# Tuning an antibody against a Vibrio colicin immunity protein

The target, a colicin immunity protein from Vibrio: MGKLSKEQLIELANRFLNAESEEESSYLYNEFNKQFSHPDAANLFFYPENYNARKMGLSDYAPTVEEVIEIALRHKPIQL

The starting antibody Fv (each chain numbered sequentially, with heavy residues marked H:, light residues L: and target residues unprefixed): VH: EVQLVQSGAEVKKPGASVKVSCKASGSILPFYDFHWVRQAPGQGLEWIGGIFYGIGIPYYRRKFQGRVTMTADTSTSTVYMELSSLRSEDTAVYYCATNSFRGYKSGYAIQYWGQGTLVTVSS VL: DVQVTQSPSSLSASVGDRVTITCRSSQSLLDRRGNNLLSWYLHKPGKAPQLLIYDASKRASGVPDRFSGSGSGTDFTLTISSLQPEDFATYYCLQNRMESSTFGQGTKVEIK

In silico complex, binder last:
Amino acid sequence: MGKLSKEQLIELANRFLNAESEEESSYLYNEFNKQFSHPDAANLFFYPENYNARKMGLSDYAPTVEEVIEIALRHKPIQL
Amino acid sequence: EVQLVQSGAEVKKPGASVKVSCKASGSILPFYDFHWVRQAPGQGLEWIGGIFYGIGIPYYRRKFQGRVTMTADTSTSTVYMELSSLRSEDTAVYYCATNSFRGYKSGYAIQYWGQGTLVTVSS
Amino acid sequence: DVQVTQSPSSLSASVGDRVTITCRSSQSLLDRRGNNLLSWYLHKPGKAPQLLIYDASKRASGVPDRFSGSGSGTDFTLTISSLQPEDFATYYCLQNRMESSTFGQGTKVEIK
Repeated sequence: MGKLSKEQLIELANRFLNAESEEESSYLYNEFNKQFSHPDAANLFFYPENYNARKMGLSDYAPTVEEVIEIALRHKPIQL
Repeated sequence: EVQLVQSGAEVKKPGASVKVSCKASGSILPFYDFHWVRQAPGQGLEWIGGIFYGIGIPYYRRKFQGRVTMTADTSTSTVYMELSSLRSEDTAVYYCATNSFRGYKSGYAIQYWGQGTLVTVSS
Repeated sequence: DVQVTQSPSSLSASVGDRVTITCRSSQSLLDRRGNNLLSWYLHKPGKAPQLLIYDASKRASGVPDRFSGSGSGTDFTLTISSLQPEDFATYYCLQNRMESSTFGQGTKVEIK
């Protein structure tokens, strides 16, 4: 498993966001998530990290691909 | 293509609760939302609430806040709606529905619908 | 809550007629990306609702091209360019923000 460059991650994200079928979306969702230790990196396109419905709405949530990748890359798994 | 299959019709007394299930066939992704919509006899469609499937966080129309609970079980591709303190006015066909995926260029729409579940509340 | 109001509540028309249904929202449905979060549905008794139009103007897969949507912000229109016998139904607009959705009260289209 080679590590993807940031440019390659952006390309993969754009393929995911432009998927044309549920099957293609499911495949690319999993391929994008495999690139990160973040448990559900692809969900960051749709929900902010630590979403709290009582404090925030989603109607204007629209992160860039780069913002999502940056958040996903800085995520640290729980360490003991 | 996504297909949604709901649990069967229910007959309840006032004050009881009902729990309706909605099972998806095919691939359902964590970022899909599920919605519950009802139609009482002679009435229009009424949105009850929804749930962000992958994170399990529901959101409800104010009218139903406190009486409705929506949950998701991603391991079985099933969502649930429980409506408590039933009244005769809650007699309706209840639909679950889901959208396709959401992207930067949009495409968000409530597209796939279950067959409906008749809930009858009578004394 | 965002309110949506449809007009008319009902109409009668003949096969071949052009039909126009309007939906007005109490708040702009335009999001930051320029999408209009408004959909149109067809509903027949005993059947699940059917998506016709999403994002105000985009036709759903398999929907005939006689159905079109237009509008932006708060004012939206569904047009059926040439009414067919199978188009007898009740039509609903839906504002479908992620955390809140509201149906219009519906427009019953009767064919005579």

All structures and binding effects here are computed rather than measured, and may be mistaken.

## Candidate 1

Problem: H:Ser27 has no stable target contact, while H:Phe31 rests against Phe16, Tyr29 and Phe46. Is the predicted effect of H:Ser27 to Tyr plus H:Phe31 to Leu enhancing, neutral or detrimental?

Solution: Neutral, so the starting design remains the template, our running best. H:Tyr27 reaches Glu22, Glu23 and Ser26, while H:Leu31 trades Phe16 for Asn43. A gain may be offsetting a loss.

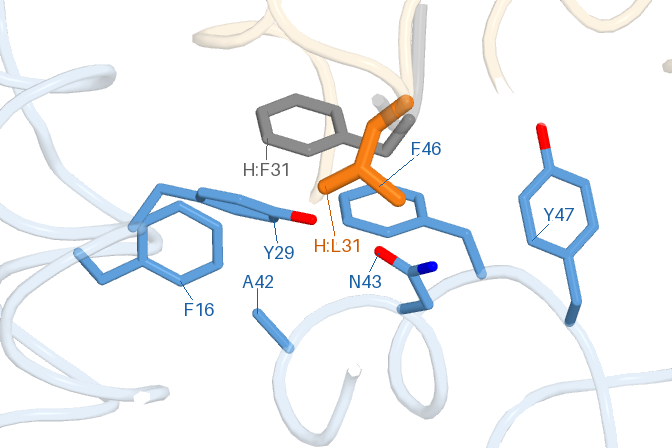
H:Phe31 to Leu near Phe16, Tyr29, Asn43 and Phe46, with the old side chain gray, the new one orange and target residues blue. These views use one predicted model apiece and draw its polar contacts as dashes; the description keeps to bonds found in a majority of the models.

## Candidate 2

Problem: H:Lys105 has no lasting partner on the target. Is H:Lys105 to Ser harmful or helpful?

Solution: Neither, the prediction suggests. Serine hydrogen-bonds to Asn18, but that bond may merely replace one with water.

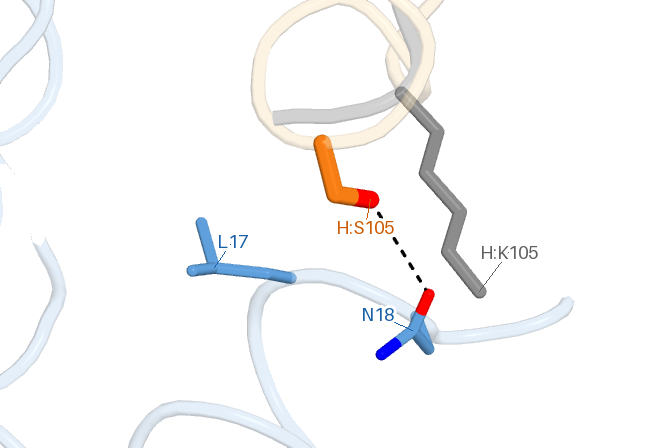
H:Lys105 to Ser beside Leu17 and Asn18.

## Candidate 3

Problem: H:Gly103 grazes Leu17, and L:Asp31 grazes Ser59. Would H:Gly103 to Trp plus L:Asp31 to Asn strengthen the grip?

Solution: Yes, predicted binding strengthens, and both enter the template. H:Trp103 leans on Phe46, while L:Asn31 brushes Ser59 and Asp60. Either the aromatic contact or the removal of negative charge near Asp60 could be responsible.

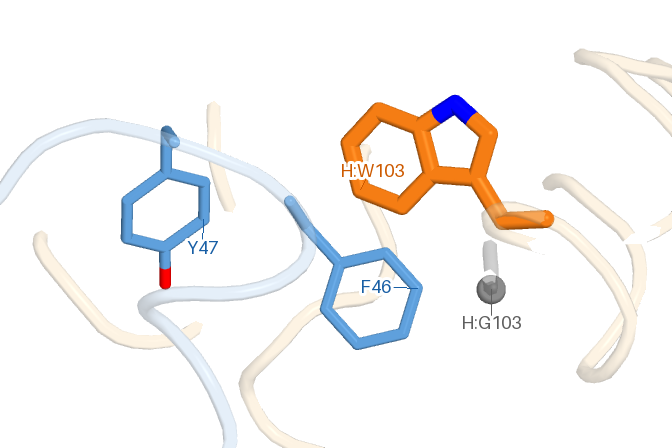
H:Gly103 to Trp near Phe46 and Tyr47, with the old binder laid onto the new pose.

## Candidate 4

Problem: H:Phe52, in CDR-H2, contacts Tyr47, Tyr51 and Leu58. True or false: H:Phe52 to Ile strengthens predicted binding.

Solution: True, and the template takes it. Isoleucine keeps both tyrosines but releases Leu58, and H:Ser27 now meets Glu22. A smaller hydrophobic side chain may let the loops settle more comfortably.

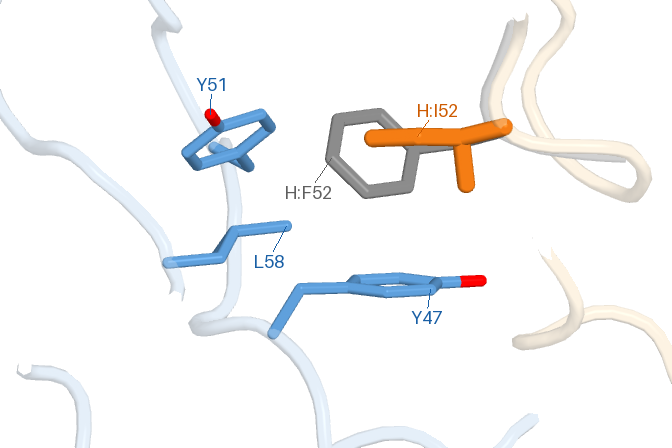
H:Phe52 to Ile among Tyr47, Tyr51 and Leu58.

## Candidate 5

Problem: H:Phe31, in CDR-H1, sits against Phe16, Tyr29 and Phe46. Does H:Phe31 to Leu alone raise, lower or preserve predicted binding?

Solution: It lowers it sharply. Leucine loses Phe16, though it touches Tyr47 and bonds to it through the backbone. This aromatic cluster probably needs a ring to fill it. H:Tyr27 may have masked the cost in candidate 1, although that template was different.

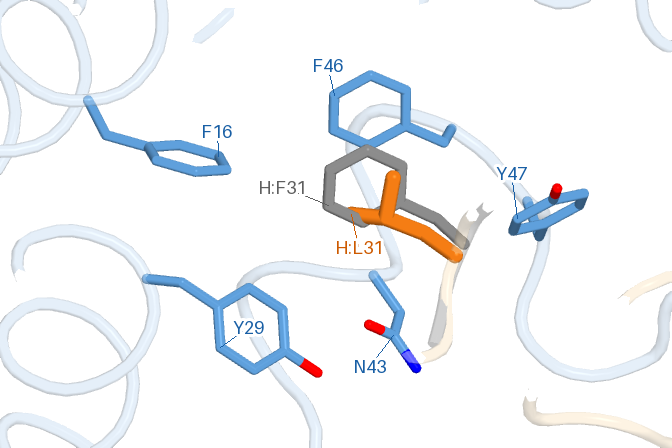
H:Phe31 to Leu among Phe16, Tyr29, Phe46 and Tyr47.

## Candidate 6

Problem: H:Phe101, in CDR-H3, covers Ala19 through Glu22, plus Ser25. Does the H:Phe101 to Met variant bind more tightly than the template?

Solution: No, it is predicted to bind about as tightly. Methionine retains only Ser25, so the contacts do not explain the tolerance.

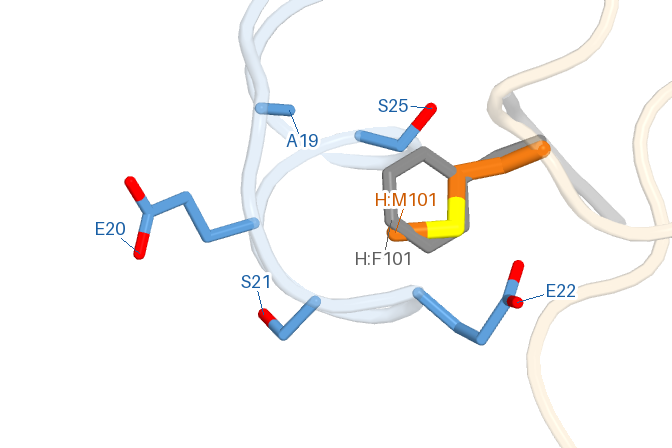
H:Phe101 to Met beside Ala19 through Glu22 and Ser25.

## Candidate 7

Problem: H:Ser100, in CDR-H3, makes no consistent target contact. How would you classify H:Ser100 to Gly: enhancing, neutral or detrimental?

Solution: Enhancing, as computed, and it joins the template. Glycine only skims Glu22. Elsewhere, H:Tyr108 gains a hydrogen bond to the Leu58 backbone, while H:Tyr104 loses Phe45 and its bond to Pro63. Glycine's flexibility may allow a better loop shape.

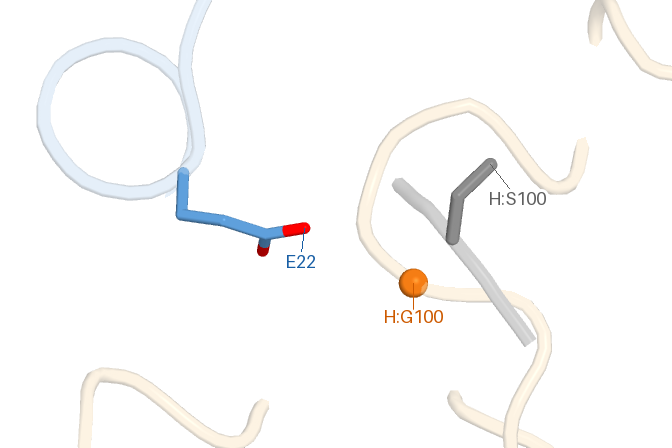
H:Ser100 to Gly near Glu22.

## Candidate 8

Problem: H:Ile55 touches Tyr47, and H:Tyr112 lies against Glu22 and hydrogen-bonds to it. Is H:Ile55 to Trp plus H:Tyr112 to Asn harmful or helpful?

Solution: Very harmful, by prediction. H:Trp55 spans Asn43 and Tyr47, while H:Asn112 leaves the target and H:Tyr32 also loses its Glu22 bond. Crowding by tryptophan, poorer bonding around Glu22, or both could be at fault.

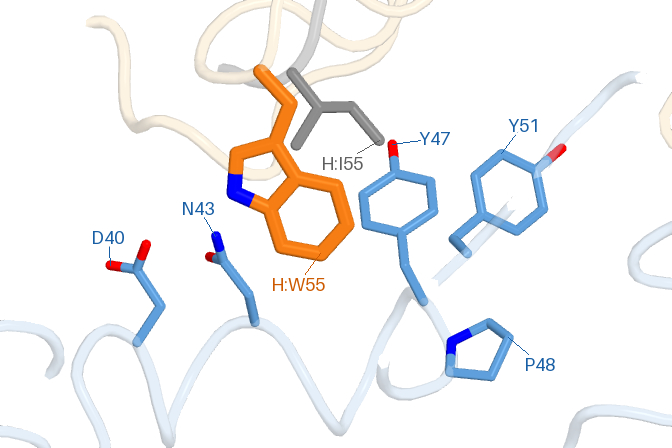
H:Ile55 to Trp near Asn43, Tyr47 and Tyr51.

## Candidate 9

Problem: H:Phe31 nestles among Phe16, Tyr29 and Phe46. Would H:Phe31 to Asn strengthen the grip?

Solution: No, the modelled grip is far weaker. Like leucine, asparagine loses Phe16 while gaining a backbone bond to Tyr47. A small polar amide seems poorly suited to these aromatic surroundings.

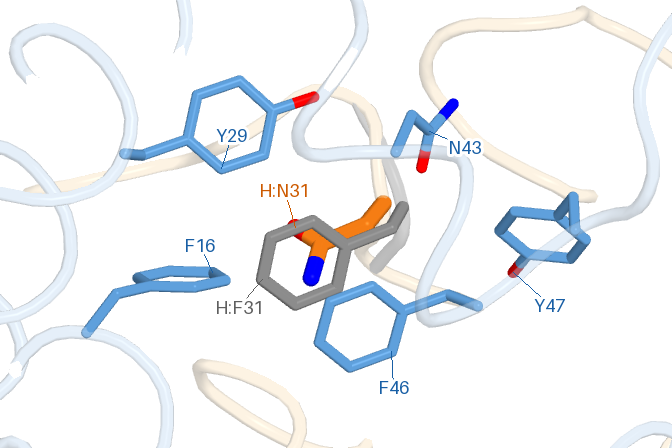
H:Phe31 to Asn among Phe16, Tyr29, Phe46 and Tyr47.

## Candidate 10

Problem: H:Leu29 lies along a target helix at Ser26 and Tyr29, and L:Arg97 forms a salt bridge with Asp60. True or false: H:Leu29 to Phe plus L:Arg97 to Pro strengthens binding.

Solution: False; predicted binding weakens. H:Phe29 adds Ser25, while L:Pro97 touches Ser59 but cannot pair with Asp60. The lost charge, a stiffer CDR-L3 or the bulkier ring could each contribute.

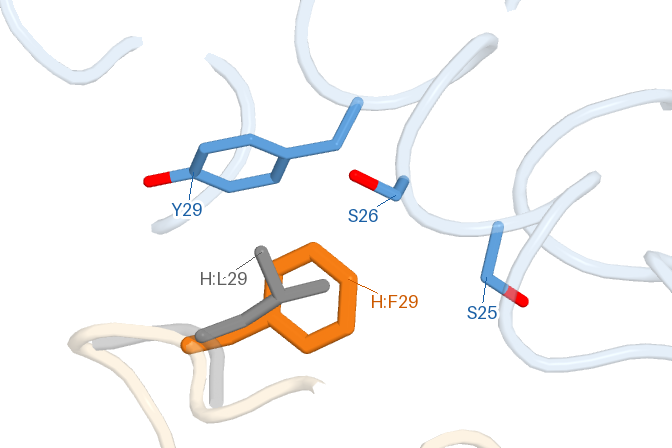
H:Leu29 to Phe against Ser25, Ser26 and Tyr29.

## Candidate 11

Problem: H:Ile55, in CDR-H2, rests on Tyr47. Does H:Ile55 to Pro raise, lower or preserve predicted binding?

Solution: It preserves it. Proline also meets Tyr47, suggesting that a compact nonpolar side chain is enough here.

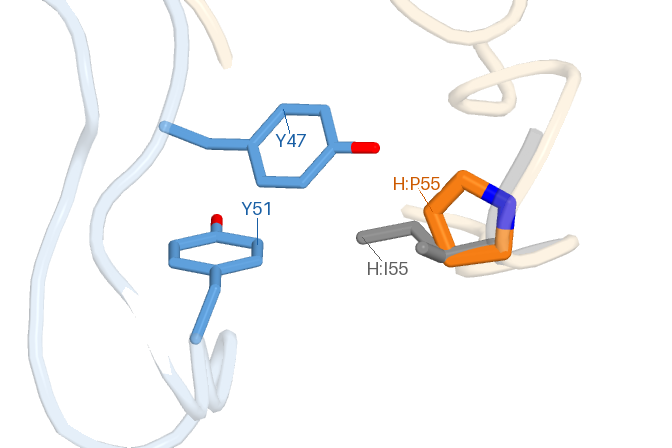
H:Ile55 to Pro beside Tyr47 and Tyr51.

## Candidate 12

Problem: H:Ile52 contacts Tyr47 and Tyr51, and H:Tyr112 bonds to Glu22. With H:Ile52 to Tyr and H:Tyr112 to Lys, does the variant bind more tightly than the template?

Solution: No, less tightly in the prediction. H:Tyr52 adds Leu58, echoing the earlier phenylalanine, and H:Lys112 fails to engage Glu22 despite its opposite charge. The returning ring may be costly, but neither replacement is isolated.

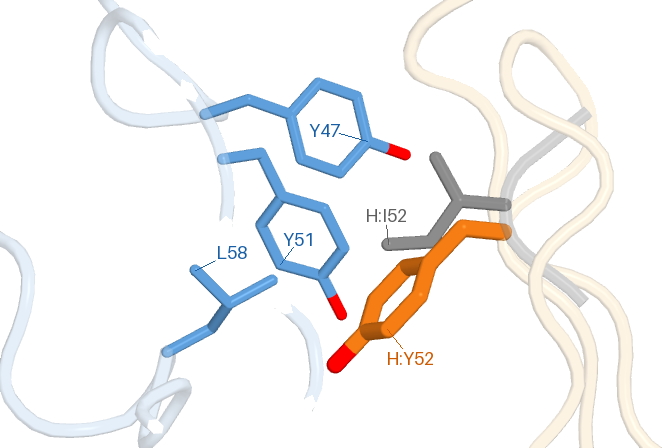
H:Ile52 to Tyr among Tyr47, Tyr51 and Leu58.

## Candidate 13

Problem: H:Lys105 now hydrogen-bonds to Asn18, as H:Tyr112 does to Glu22. Is H:Lys105 to Met plus H:Tyr112 to Asn enhancing, neutral or detrimental?

Solution: Neutral, as modelled. H:Met105 switches to Leu17, and H:Asn112 loses Glu22, which bonds to the H:Val2 backbone instead. That casts suspicion on H:Trp55 in candidate 8, unless methionine is compensating here.

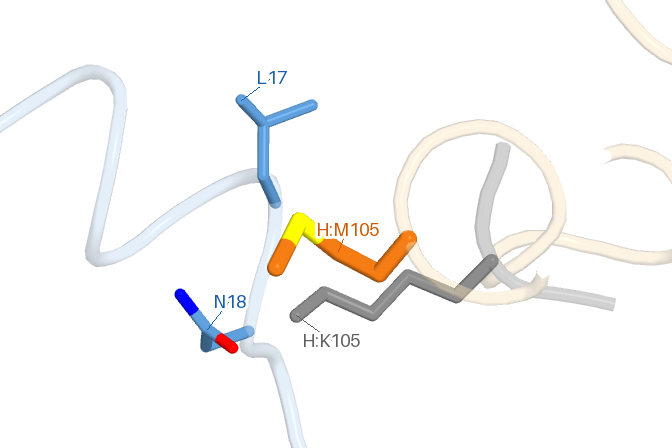
H:Lys105 to Met beside Leu17 and Asn18.

## Candidate 14

Problem: H:Phe101 covers Ala19 through Glu22 and Ser25, with its backbone bonded to Glu22. Is H:Phe101 to His harmful or helpful?

Solution: Neither, according to the prediction. Histidine keeps most of that footprint and adds hydrogen bonds to Glu22 and the Ala19 backbone. These may only repay the cost of burying a polar ring.

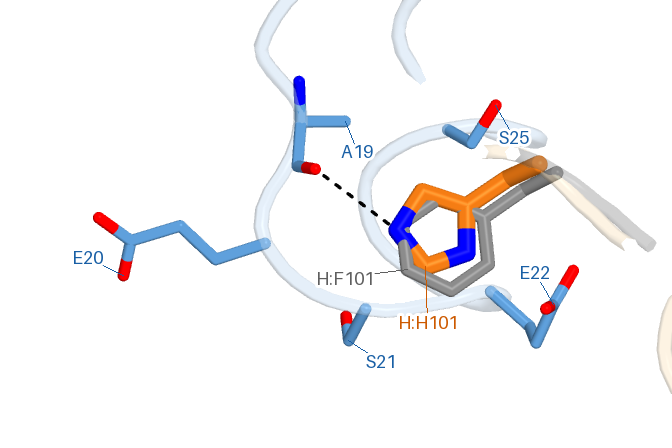
H:Phe101 to His beside Ala19 through Glu22 and Ser25.

## Candidate 15

Problem: H:Tyr32 hydrogen-bonds to Glu22, and H:Tyr104 presses against Leu17 and Phe46. Would H:Tyr32 to His plus H:Tyr104 to Met strengthen the grip?

Solution: No, the predicted grip weakens. H:His32 hardly reaches Glu22, and H:Met104 keeps Phe46 but drops Leu17. Either tyrosine's reach may matter.

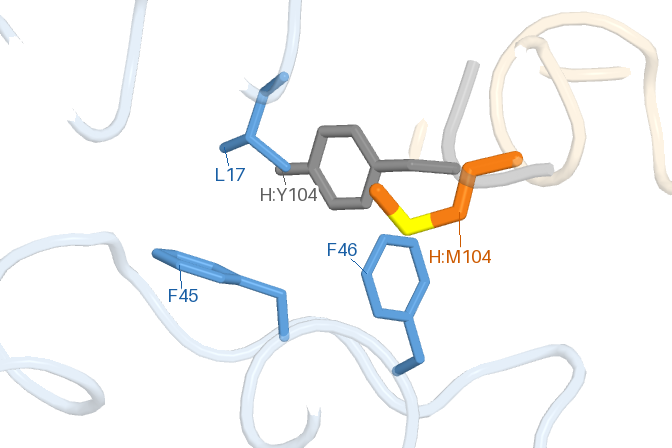
H:Tyr104 to Met near Leu17, Phe45 and Phe46.

## Candidate 16

Problem: H:Trp103, in CDR-H3, leans on Phe46. True or false: H:Trp103 to Gly strengthens binding.

Solution: True, predicted binding improves, and glycine returns to the template. It only brushes Phe46, but H:Tyr59 now bonds to Tyr51 and lies against it and Ala53. Shedding bulk may let the antibody reseat. Candidate 3's gain may therefore have come from L:Asn31, though the template has changed since.

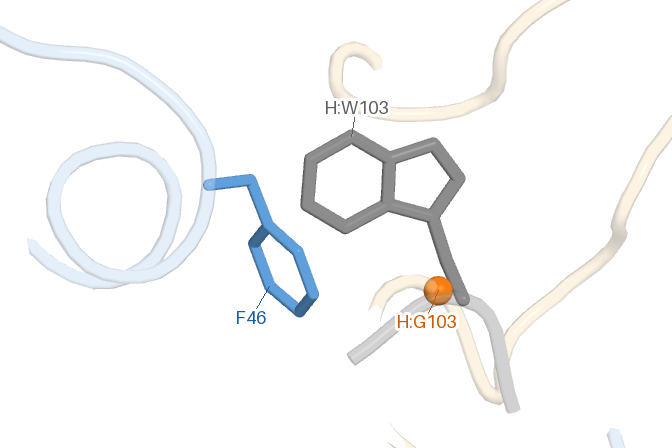
H:Trp103 to Gly beside Phe46.

## Candidate 17

Problem: H:Tyr108, in CDR-H3, now only grazes Leu58. Does H:Tyr108 to His raise, lower or preserve predicted binding?

Solution: It preserves it. Histidine touches Leu58 just as lightly, so this position seems peripheral.

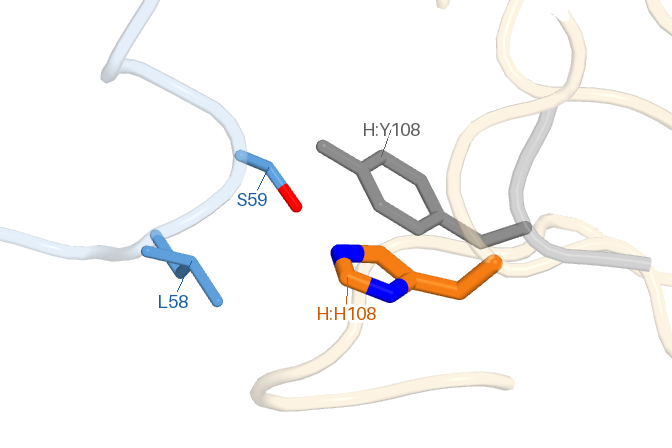
H:Tyr108 to His near Leu58 and Ser59.

## Candidate 18

Problem: H:Ile52 now contacts Tyr47, Tyr51 and Leu58, while H:Phe101 covers Ala19 through Glu22 and Ser25. Does H:Ile52 to Arg plus H:Phe101 to Met give tighter binding than the template?

Solution: No, computed binding is looser. H:Arg52 keeps only Leu58, and H:Tyr59 loses Tyr51. H:Met101 retains the footprint but not the backbone bond to Glu22. Since methionine alone was tolerated earlier, placing charged arginine on a hydrophobic patch is the likelier cause.

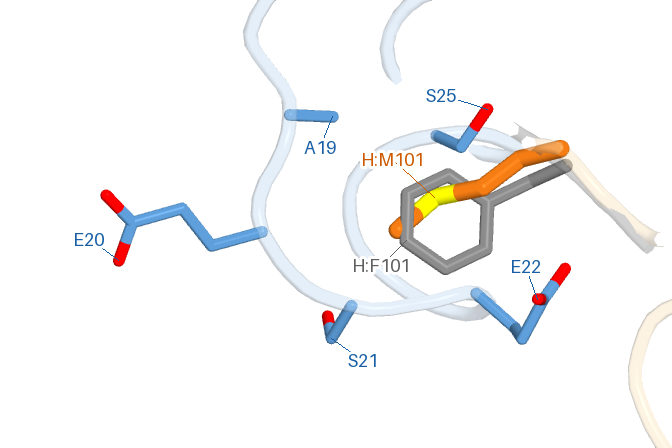
H:Phe101 to Met beside Ala19 through Glu22 and Ser25.

## What this target wants

The best design is candidate 16, which carries H:Phe52 to Ile, H:Ser100 to Gly and L:Asp31 to Asn. It is predicted to bind far better than the start, with a confidently modelled interface.

Its sequence: VH: EVQLVQSGAEVKKPGASVKVSCKASGSILPFYDFHWVRQAPGQGLEWIGGIIYGIGIPYYRRKFQGRVTMTADTSTSTVYMELSSLRSEDTAVYYCATNGFRGYKSGYAIQYWGQGTLVTVSS VL: DVQVTQSPSSLSASVGDRVTITCRSSQSLLNRRGNNLLSWYLHKPGKAPQLLIYDASKRASGVPDRFSGSGSGTDFTLTISSLQPEDFATYYCLQNRMESSTFGQGTKVEIK

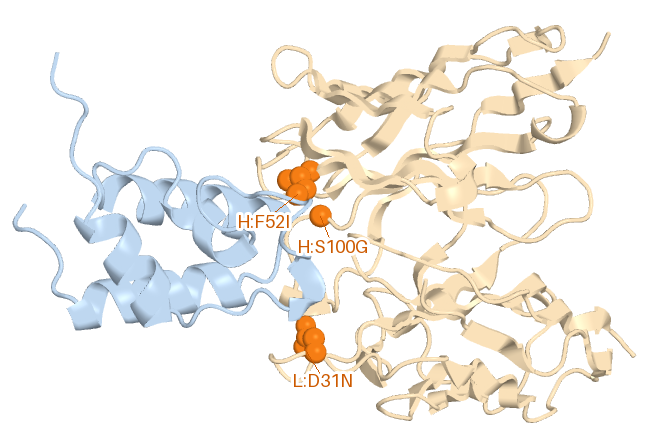
The final complex, with the target pale blue, the binder pale orange and side chains that differ from the start as orange spheres.

The predictions favor hydrophobic side chains sized to fit the target's aromatic surface. The clearest anchor is H:Phe31 against Phe16, Tyr29 and Phe46, supported by H:Leu29 and H:Pro30 at Tyr29. Around Tyr47 and Tyr51, they favor compact nonpolar residues: isoleucine at H:52, and isoleucine or proline at H:55. In CDR-H3, they prefer glycine at H:100 and H:103, while H:101 accepts phenylalanine, methionine or histidine.

On the less certain evidence of paired replacements, they also favor keeping H:Tyr32 at Glu22, H:Tyr104 at Leu17 and Phe46, and L:Asn31 and L:Arg97 near Ser59 and Asp60. They argue against leucine or asparagine at H:31 and an aromatic ring at H:52, and probably against arginine at H:52 and tryptophan at H:55. On this surface, fit appears to matter more than added contact.